# Tuning a minibinder for a phage head-tail connector protein

Target, the phage gp6-like head-tail connector protein from Rhodovulum viride: MILAEIPPLGVSVEAYKRASHWEGDADNSRIEACLAAAQSAVETATRRPLTLRRVRFETAAGQGRRWWVPVAPARELLGVTWSGASGEIPLDPGAARLLFPDSEPQILFAERALGVVPDGAPLSITLSVGPDIVPPTLAQAVILIARD

Starting binder, 71 residues: MKELRKLFIKFVKNPDEYSTDEIIEVIKKHFSDEEIDRAQKKLEEHEYYYDREAILVLFTLLITEREKRNQ

Co-folded model of the target and the binder:
Amino acid sequence: MILAEIPPLGVSVEAYKRASHWEGDADNSRIEACLAAAQSAVETATRRPLTLRRVRFETAAGQGRRWWVPVAPARELLGVTWSGASGEIPLDPGAARLLFPDSEPQILFAERALGVVPDGAPLSITLSVGPDIVPPTLAQAVILIARD
Amino acid sequence: MKELRKLFIKFVKNPDEYSTDEIIEVIKKHFSDEEIDRAQKKLEEHEYYYDREAILVLFTLLITEREKRNQ
Repeated sequence: MILAEIPPLGVSVEAYKRASHWEGDADNSRIEACLAAAQSAVETATRRPLTLRRVRFETAAGQGRRWWVPVAPARELLGVTWSGASGEIPLDPGAARLLFPDSEPQILFAERALGVVPDGAPLSITLSVGPDIVPPTLAQAVILIARD
Repeated sequence: MKELRKLFIKFVKNPDEYSTDEIIEVIKKHFSDEEIDRAQKKLEEHEYYYDREAILVLFTLLITEREKRNQ
């Protein structure tokens, strides 16, 4: 999984300051850094994104019609590309579908798409993943860690 | 209370060093059955927590409730 962007914080600096009774704005940048680190730790420990973000997964073609997304929830399939001799080549819209986005998210490839991609070619799958709202108890876990 | 937070942070930051069973034993050592039952009822409000996620959420709830009582 490759993040294309810095993930949004699930716990804002202001929410953290209210929860910890922190006064003043002098430490806002330090607090933001602590929240980002705490969020990353919780995401690693739970193997779940806490906020909505775009991610890119790298795999190889020729592994069948289904590819299981290693994170949930998956919100939207944004695109699939494969690497040919001349660069990255997108699959047509509709050549791949996202199934079961909230439970066991999977990408199902159309038979015609499999026929044009050489076996073993690098395949890049871009999705939006993560919840609309950070789960409240995991937000509390982030706060507990950030206070350290 | 500081000890409980340190244990929680240690488990989150070292996910490959501690099994789910080890975390459960720490929870049972430090919290009463009543506290655990009450926190588990709150956990049931969350639809799709998996084993490890569920245990860490339970620990978070337990620490949060204990901190409220001590204030």

The site combines two helical stretches of the target, one carrying Ala41, Val42, Ala45 and Thr46, the other Thr137, Leu138, Gln140, Ala141, Leu144 and Ile145. Its charged residues include Arg48, Arg147 and Asp148. The binder meets it with helices 1 and 4 and a loop.

All structures and binding effects here are computed, and none is measured. Each variant mutates the best binder so far, the incumbent, and is compared with it. Mutations come in pairs, so individual contributions can only be inferred.

## 1. Positions 12 and 60

Is tyrosine in place of Val12, with leucine in place of Thr60, a gain-of-affinity change?

Result: No, predicted affinity falls sharply. In the incumbent, Val12 on helix 1 rests against target Ala41, Val42 and Ile145, and Thr60 on helix 4 against target Thr137, Gln140 and Ala141. The variant cannot be placed reliably, perhaps because larger side chains crowd these spots.

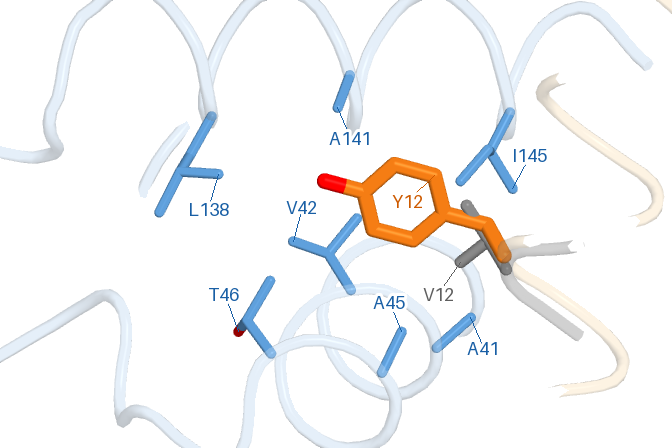
Tyrosine (orange) in place of Val12 (gray), with target residues including Ala41, Val42 and Ile145 (blue). In every panel, a dashed line is a polar contact in that particular model; the text counts only contacts that most of the models share.

## 2. Positions 46 and 53

Does glutamine in place of His46, with leucine in place of Glu53, gain or lose affinity?

Result: It loses heavily in the prediction. His46, in the binder's loop, has no lasting contact, but Glu53 on helix 4 touches target Thr46 and forms a salt bridge with target Arg48. Leucine cannot pair with that charge, and no dependable binding mode emerges.

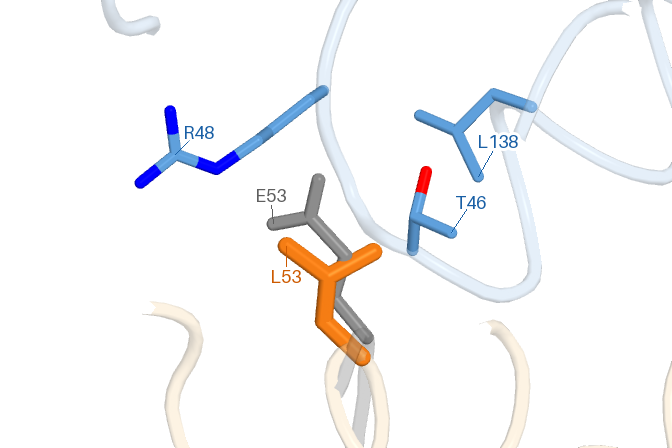
Leucine in place of Glu53, with target Thr46 and Arg48.

## 3. Positions 48 and 53

Does lysine in place of Tyr48, with asparagine in place of Glu53, raise, lower or preserve binding?

Result: It greatly lowers predicted binding. Both original residues touch target Arg48. Adding a positive charge while removing a negative one plausibly disfavors that arginine, though the modelled complex is too uncertain to tell.

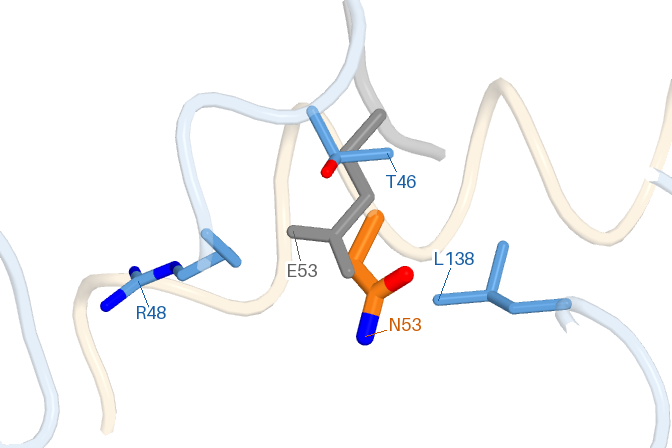
Asparagine in place of Glu53, with target Thr46 and Arg48.

## 4. Positions 9 and 56

Is valine in place of Ile9, with isoleucine in place of Leu56, a gain-of-affinity change?

Result: Yes, predicted affinity improves. On helix 1, the smaller valine still meets target Ile145 and Asp148. On helix 4, isoleucine keeps target Ala45 and adds Thr46, suggesting a closer fit. Both mutations carry forward.

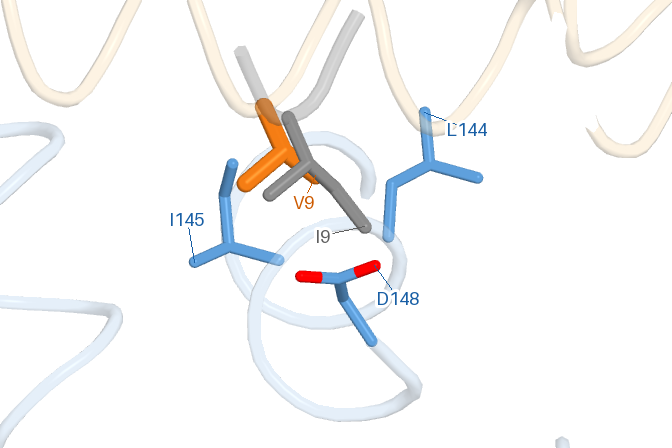
Valine in place of Ile9, with target Ile145 and Asp148.

## 5. Positions 12 and 48

Does phenylalanine in place of Val12, with proline in place of Tyr48, gain or lose affinity?

Result: The predicted loss is large. Phenylalanine gives up valine's packing and only grazes target Ala41 and Ala45. Proline loses the hydrogen bond from the binder's backbone to target Arg48, and binder Ile56 leaves target Thr46.

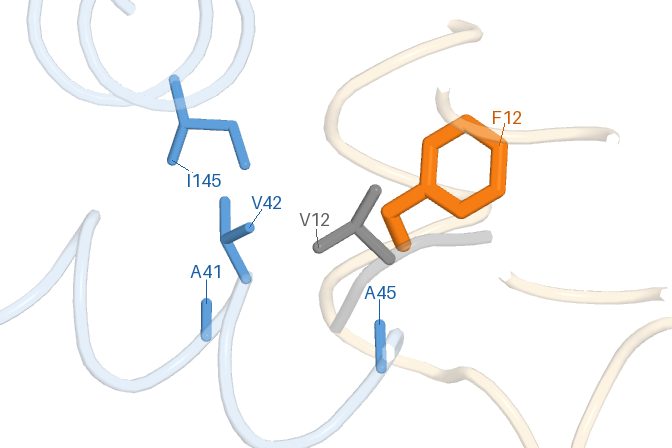
Phenylalanine in place of Val12, with target Ala41, Val42, Ala45 and Ile145.

## 6. Positions 5 and 50

Does lysine in place of Arg5, with threonine in place of Tyr50, raise, lower or preserve binding?

Result: It raises predicted binding. On helix 1, lysine, like arginine, lies against target Leu144 near the positive Arg147. In the loop, threonine drops tyrosine's hydrogen bond to the backbone of target Ser103 and just brushes target Thr46. Binder Pro15 reaches target Ala45, while binder Arg52 nears the like-charged target Arg47. These contacts do not clearly explain the gain. Both mutations stay.

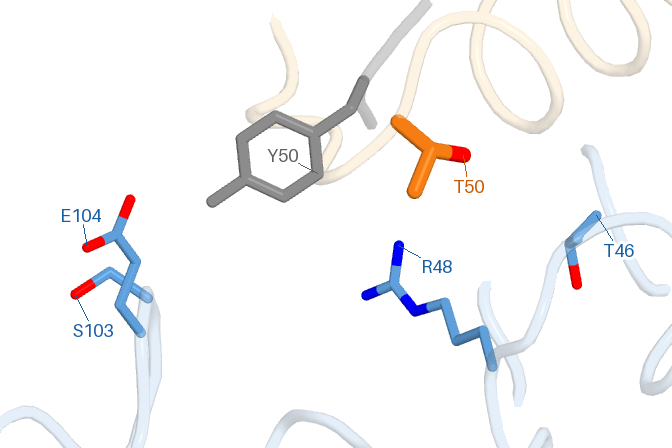
Threonine in place of Tyr50, with target Thr46 and Ser103.

## 7. Positions 12 and 57

Is methionine in place of Val12, with tryptophan in place of Val57, a gain-of-affinity change?

Result: No, predicted affinity drops. Methionine trades target Ala41 for Ala45, and tryptophan on helix 4 adds target Pro135 to Thr137 and Leu138. However, binder Phe8 loses target Ile145 and binder Leu61 loses target Thr137, so the added bulk may displace neighbors.

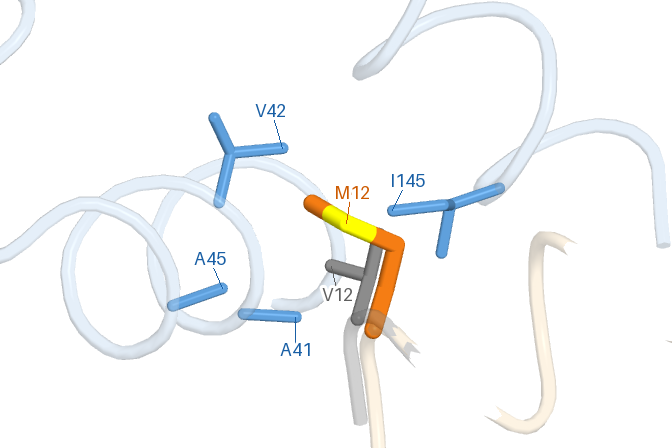
Methionine in place of Val12, with target Ala41, Val42, Ala45 and Ile145.

## 8. Positions 13 and 49

Does valine in place of Lys13, with asparagine in place of Tyr49, gain or lose affinity?

Result: It gains predicted affinity. Position 13 on helix 1 is peripheral before and after. In the loop, tyrosine has no stable partner, whereas asparagine hydrogen-bonds to target Arg48 and the backbones of target Thr46, Arg47 and Ala72. An amide can both donate and accept such bonds, which likely outweighs the contacts that binder Pro15 and Arg52 lose with target Ala45. Both mutations join the incumbent.

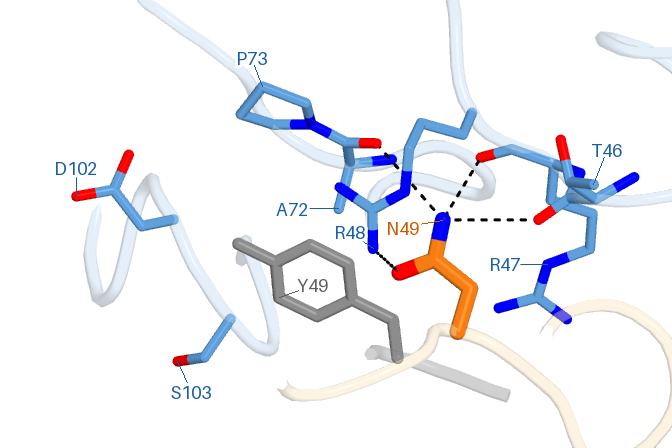
Asparagine in place of Tyr49, with target Thr46, Arg47, Arg48 and Ala72.

## 9. Positions 17 and 49

Does glycine in place of Glu17, with tyrosine in place of Asn49, raise, lower or preserve binding?

Result: It lowers predicted binding steeply. Loop position 17 makes no lasting contact either way. Tyrosine leans on target Arg48 and Ala72 and bonds to the backbone of target Asp102, but asparagine's network disappears, the likelier cause.

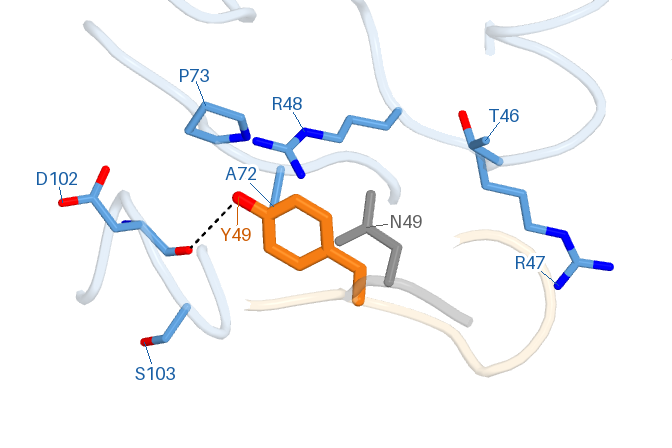
Tyrosine in place of Asn49, with target Arg48, Ala72 and Asp102.

## 10. Positions 9 and 12

Is tyrosine in place of Val9, with methionine in place of Val12, a gain-of-affinity change?

Result: No, predicted affinity is far lower. Both valines sit against target Ile145. Enlarging them together may overfill that patch, and the variant finds no convincing position.

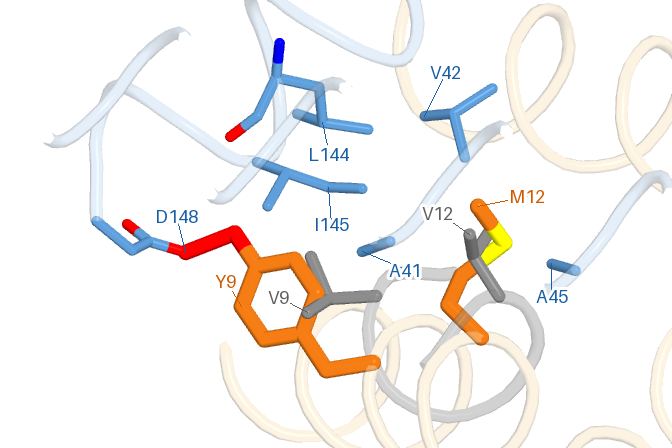
Tyrosine in place of Val9 and methionine in place of Val12, with target Val42, Ile145 and Asp148.

## 11. Positions 47 and 49

Does tyrosine in place of Glu47, with glutamate in place of Asn49, gain or lose affinity?

Result: It loses much of its predicted affinity. The binder's backbone at loop position 47 no longer bonds to target Arg48, and glutamate scarcely reaches that arginine. Unlike an amide, a carboxylate cannot donate hydrogen bonds to backbone carbonyls.

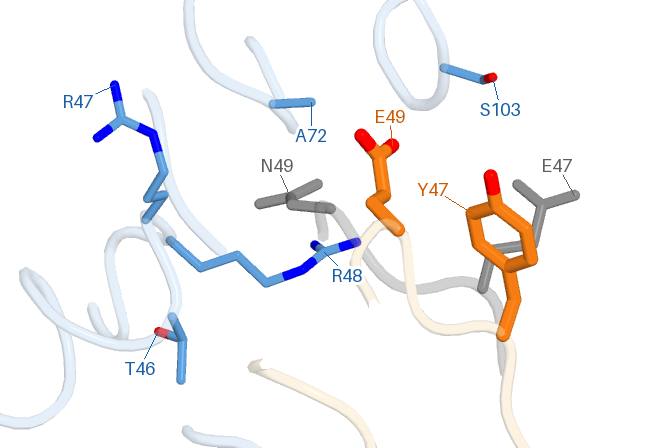
Tyrosine in place of Glu47 and glutamate in place of Asn49, with target Thr46, Arg47 and Arg48.

## 12. Positions 12 and 63

Does alanine in place of Val12, with valine in place of Ile63, raise, lower or preserve binding?

Result: Predicted binding is much lower. Ile63 on helix 4 covers target Leu144. Trimming it along with Val12 may leave too little nonpolar contact, and the model gives no reliable complex.

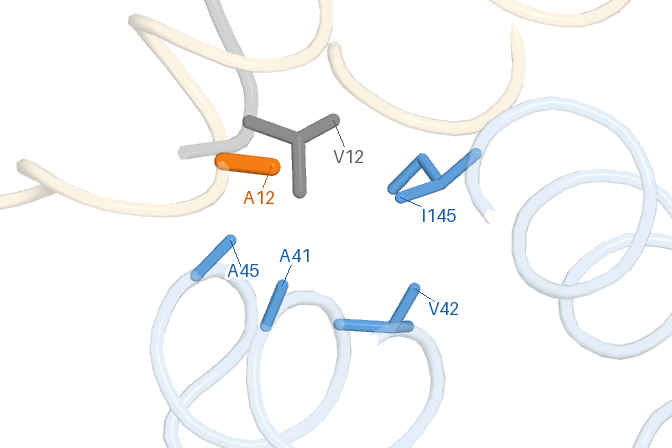
Alanine in place of Val12, with target Ala41, Val42 and Ile145.

## 13. Positions 9 and 63

Is leucine in place of Val9, with threonine in place of Ile63, a gain-of-affinity change?

Result: No, predicted affinity falls a long way. The binder's placement becomes uncertain. Leucine may fit target Ile145 less well than valine, or polar threonine may be a poor partner for target Leu144.

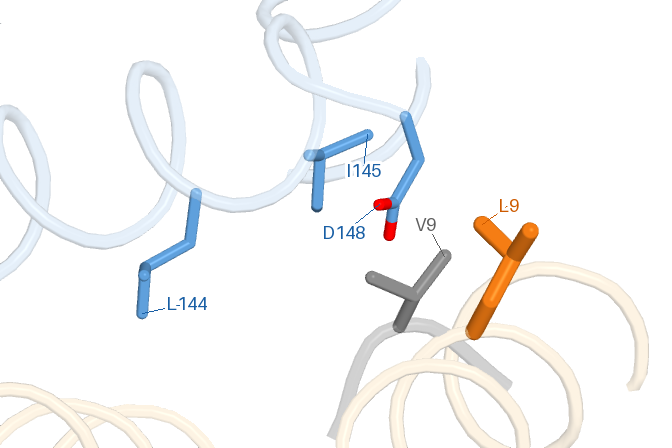
Leucine in place of Val9, with target Leu144, Ile145 and Asp148.

## 14. Positions 12 and 60

Does isoleucine in place of both Val12 and Thr60 gain or lose affinity?

Result: It suffers a large predicted loss. Both positions keep their partners, and position 12 adds target Ala45. Binder Lys5 gains target Leu144, while binder Arg52 leaves target Ala45. The contacts do not account for so large a drop.

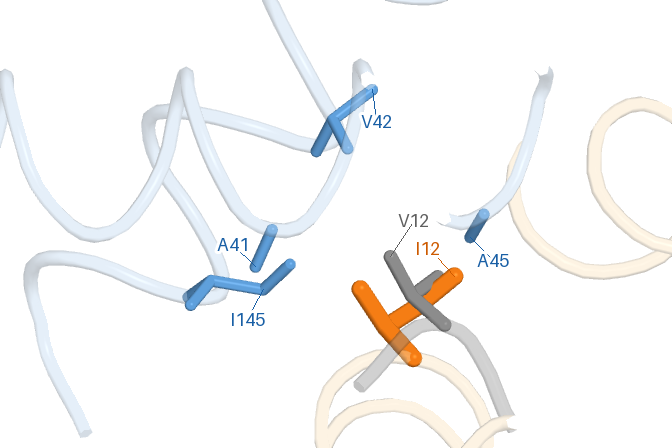
Isoleucine in place of Val12, with target Ala41, Val42, Ala45 and Ile145.

## 15. Positions 49 and 67

Does glutamate in place of Asn49, with aspartate in place of Glu67, raise, lower or preserve binding?

Result: It lowers predicted binding severely. Glu67 on helix 4 only skims target Leu144, so shortening it removes little contact. Glutamate at 49 again forfeits the hydrogen-bond network, the probable cause.

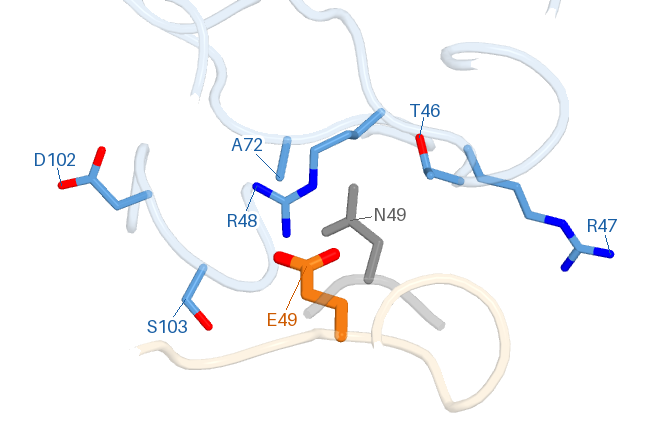
Glutamate in place of Asn49, with target Thr46, Arg47, Arg48 and Ala72.

## 16. Positions 5 and 53

Is histidine in place of Lys5, with serine in place of Glu53, a gain-of-affinity change?

Result: No, predicted affinity is greatly reduced. Histidine avoids the like-charge pairing with target Arg147, touches target Leu144 and Asp148, and bonds to Leu144's backbone. Serine keeps target Thr46 but loses the salt bridge to target Arg48, which may be why the binder shifts.

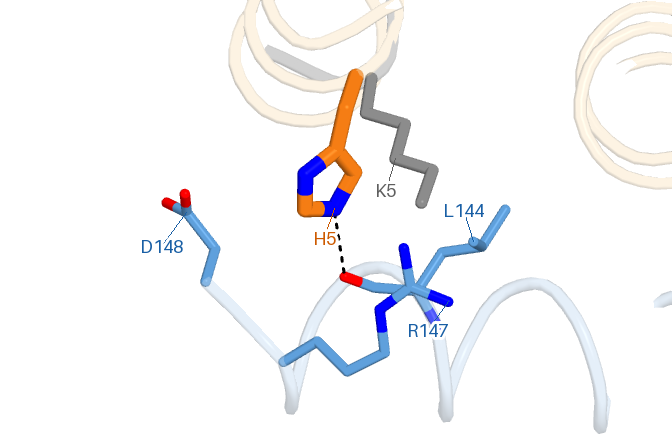
Histidine in place of Lys5, with target Leu144, Arg147 and Asp148.

## 17. Positions 47 and 61

Does arginine in place of Glu47, with valine in place of Leu61, gain or lose affinity?

Result: It gains in the prediction. The binder's backbone bond to target Arg48 survives the charge reversal. On helix 4, valine nearly lets go of target Thr137, and binder Thr60 loses it. The contacts leave this gain unexplained. Both mutations are kept.

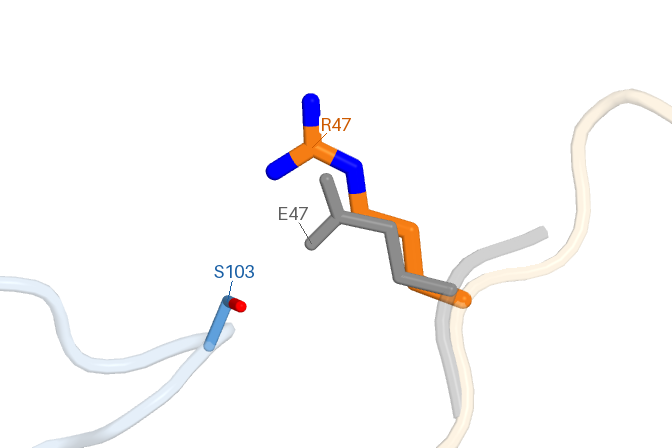
Arginine in place of Glu47, with target Ser103.

## 18. Positions 12 and 48

Does isoleucine in place of Val12, with asparagine in place of Tyr48, raise, lower or preserve binding?

Result: It lowers predicted binding drastically. Isoleucine adds target Ala45, as do binder Pro15 and Ile56, while position 48 loses its light touch on target Arg48. Binder Asn49 loses its bonds to the target's backbone, suggesting that the loop has been disturbed.

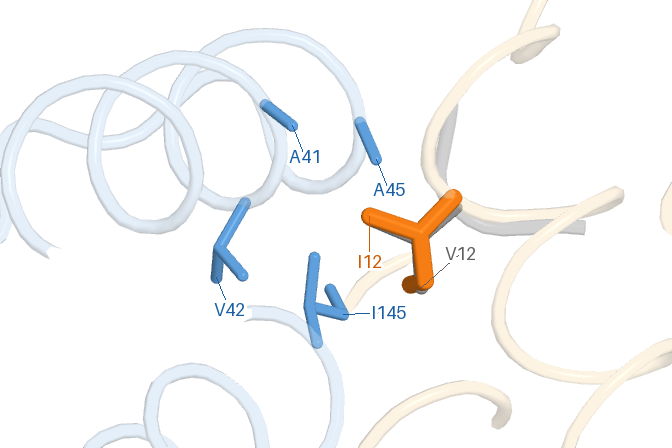
Isoleucine in place of Val12, with target Ala41, Val42, Ala45 and Ile145.

## What this target wants

Variant 17 is the best design, with a confidently modelled interface and far better predicted binding than the start. It carries the mutations from variants 4, 6, 8 and 17.

Final binder: MKELKKLFVKFVVNPDEYSTDEIIEVIKKHFSDEEIDRAQKKLEEHRYNTDREAIIVLFTVLITEREKRNQ

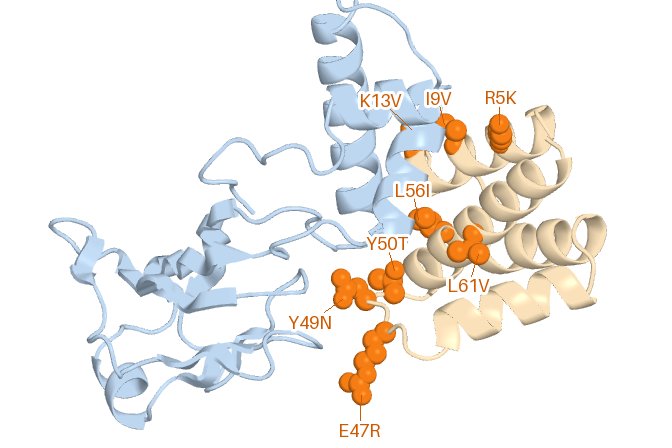
The final complex, with the target pale blue, the binder pale orange and the side chains changed from the start as orange spheres.

The predictions favor closely fitted nonpolar packing. Binder Phe8, Val9 and Val12 surround target Ile145, Val57 meets target Thr137 and Leu138, and Ile63 covers target Leu144. Binder Thr60 and Thr64 rest on target Gln140. Valine looks best at 12, where every replacement, larger or smaller, fares worse, though always alongside another mutation.

Around target Arg48, the predictions favor specific polar partners: asparagine at binder position 49 for the target's backbone, glutamate at 53 for the salt bridge, and a backbone hydrogen bond from position 47. They disfavor tyrosine or glutamate at 49, a neutral residue at 53, extra bulk at 12 or 60, and trimming Ile63.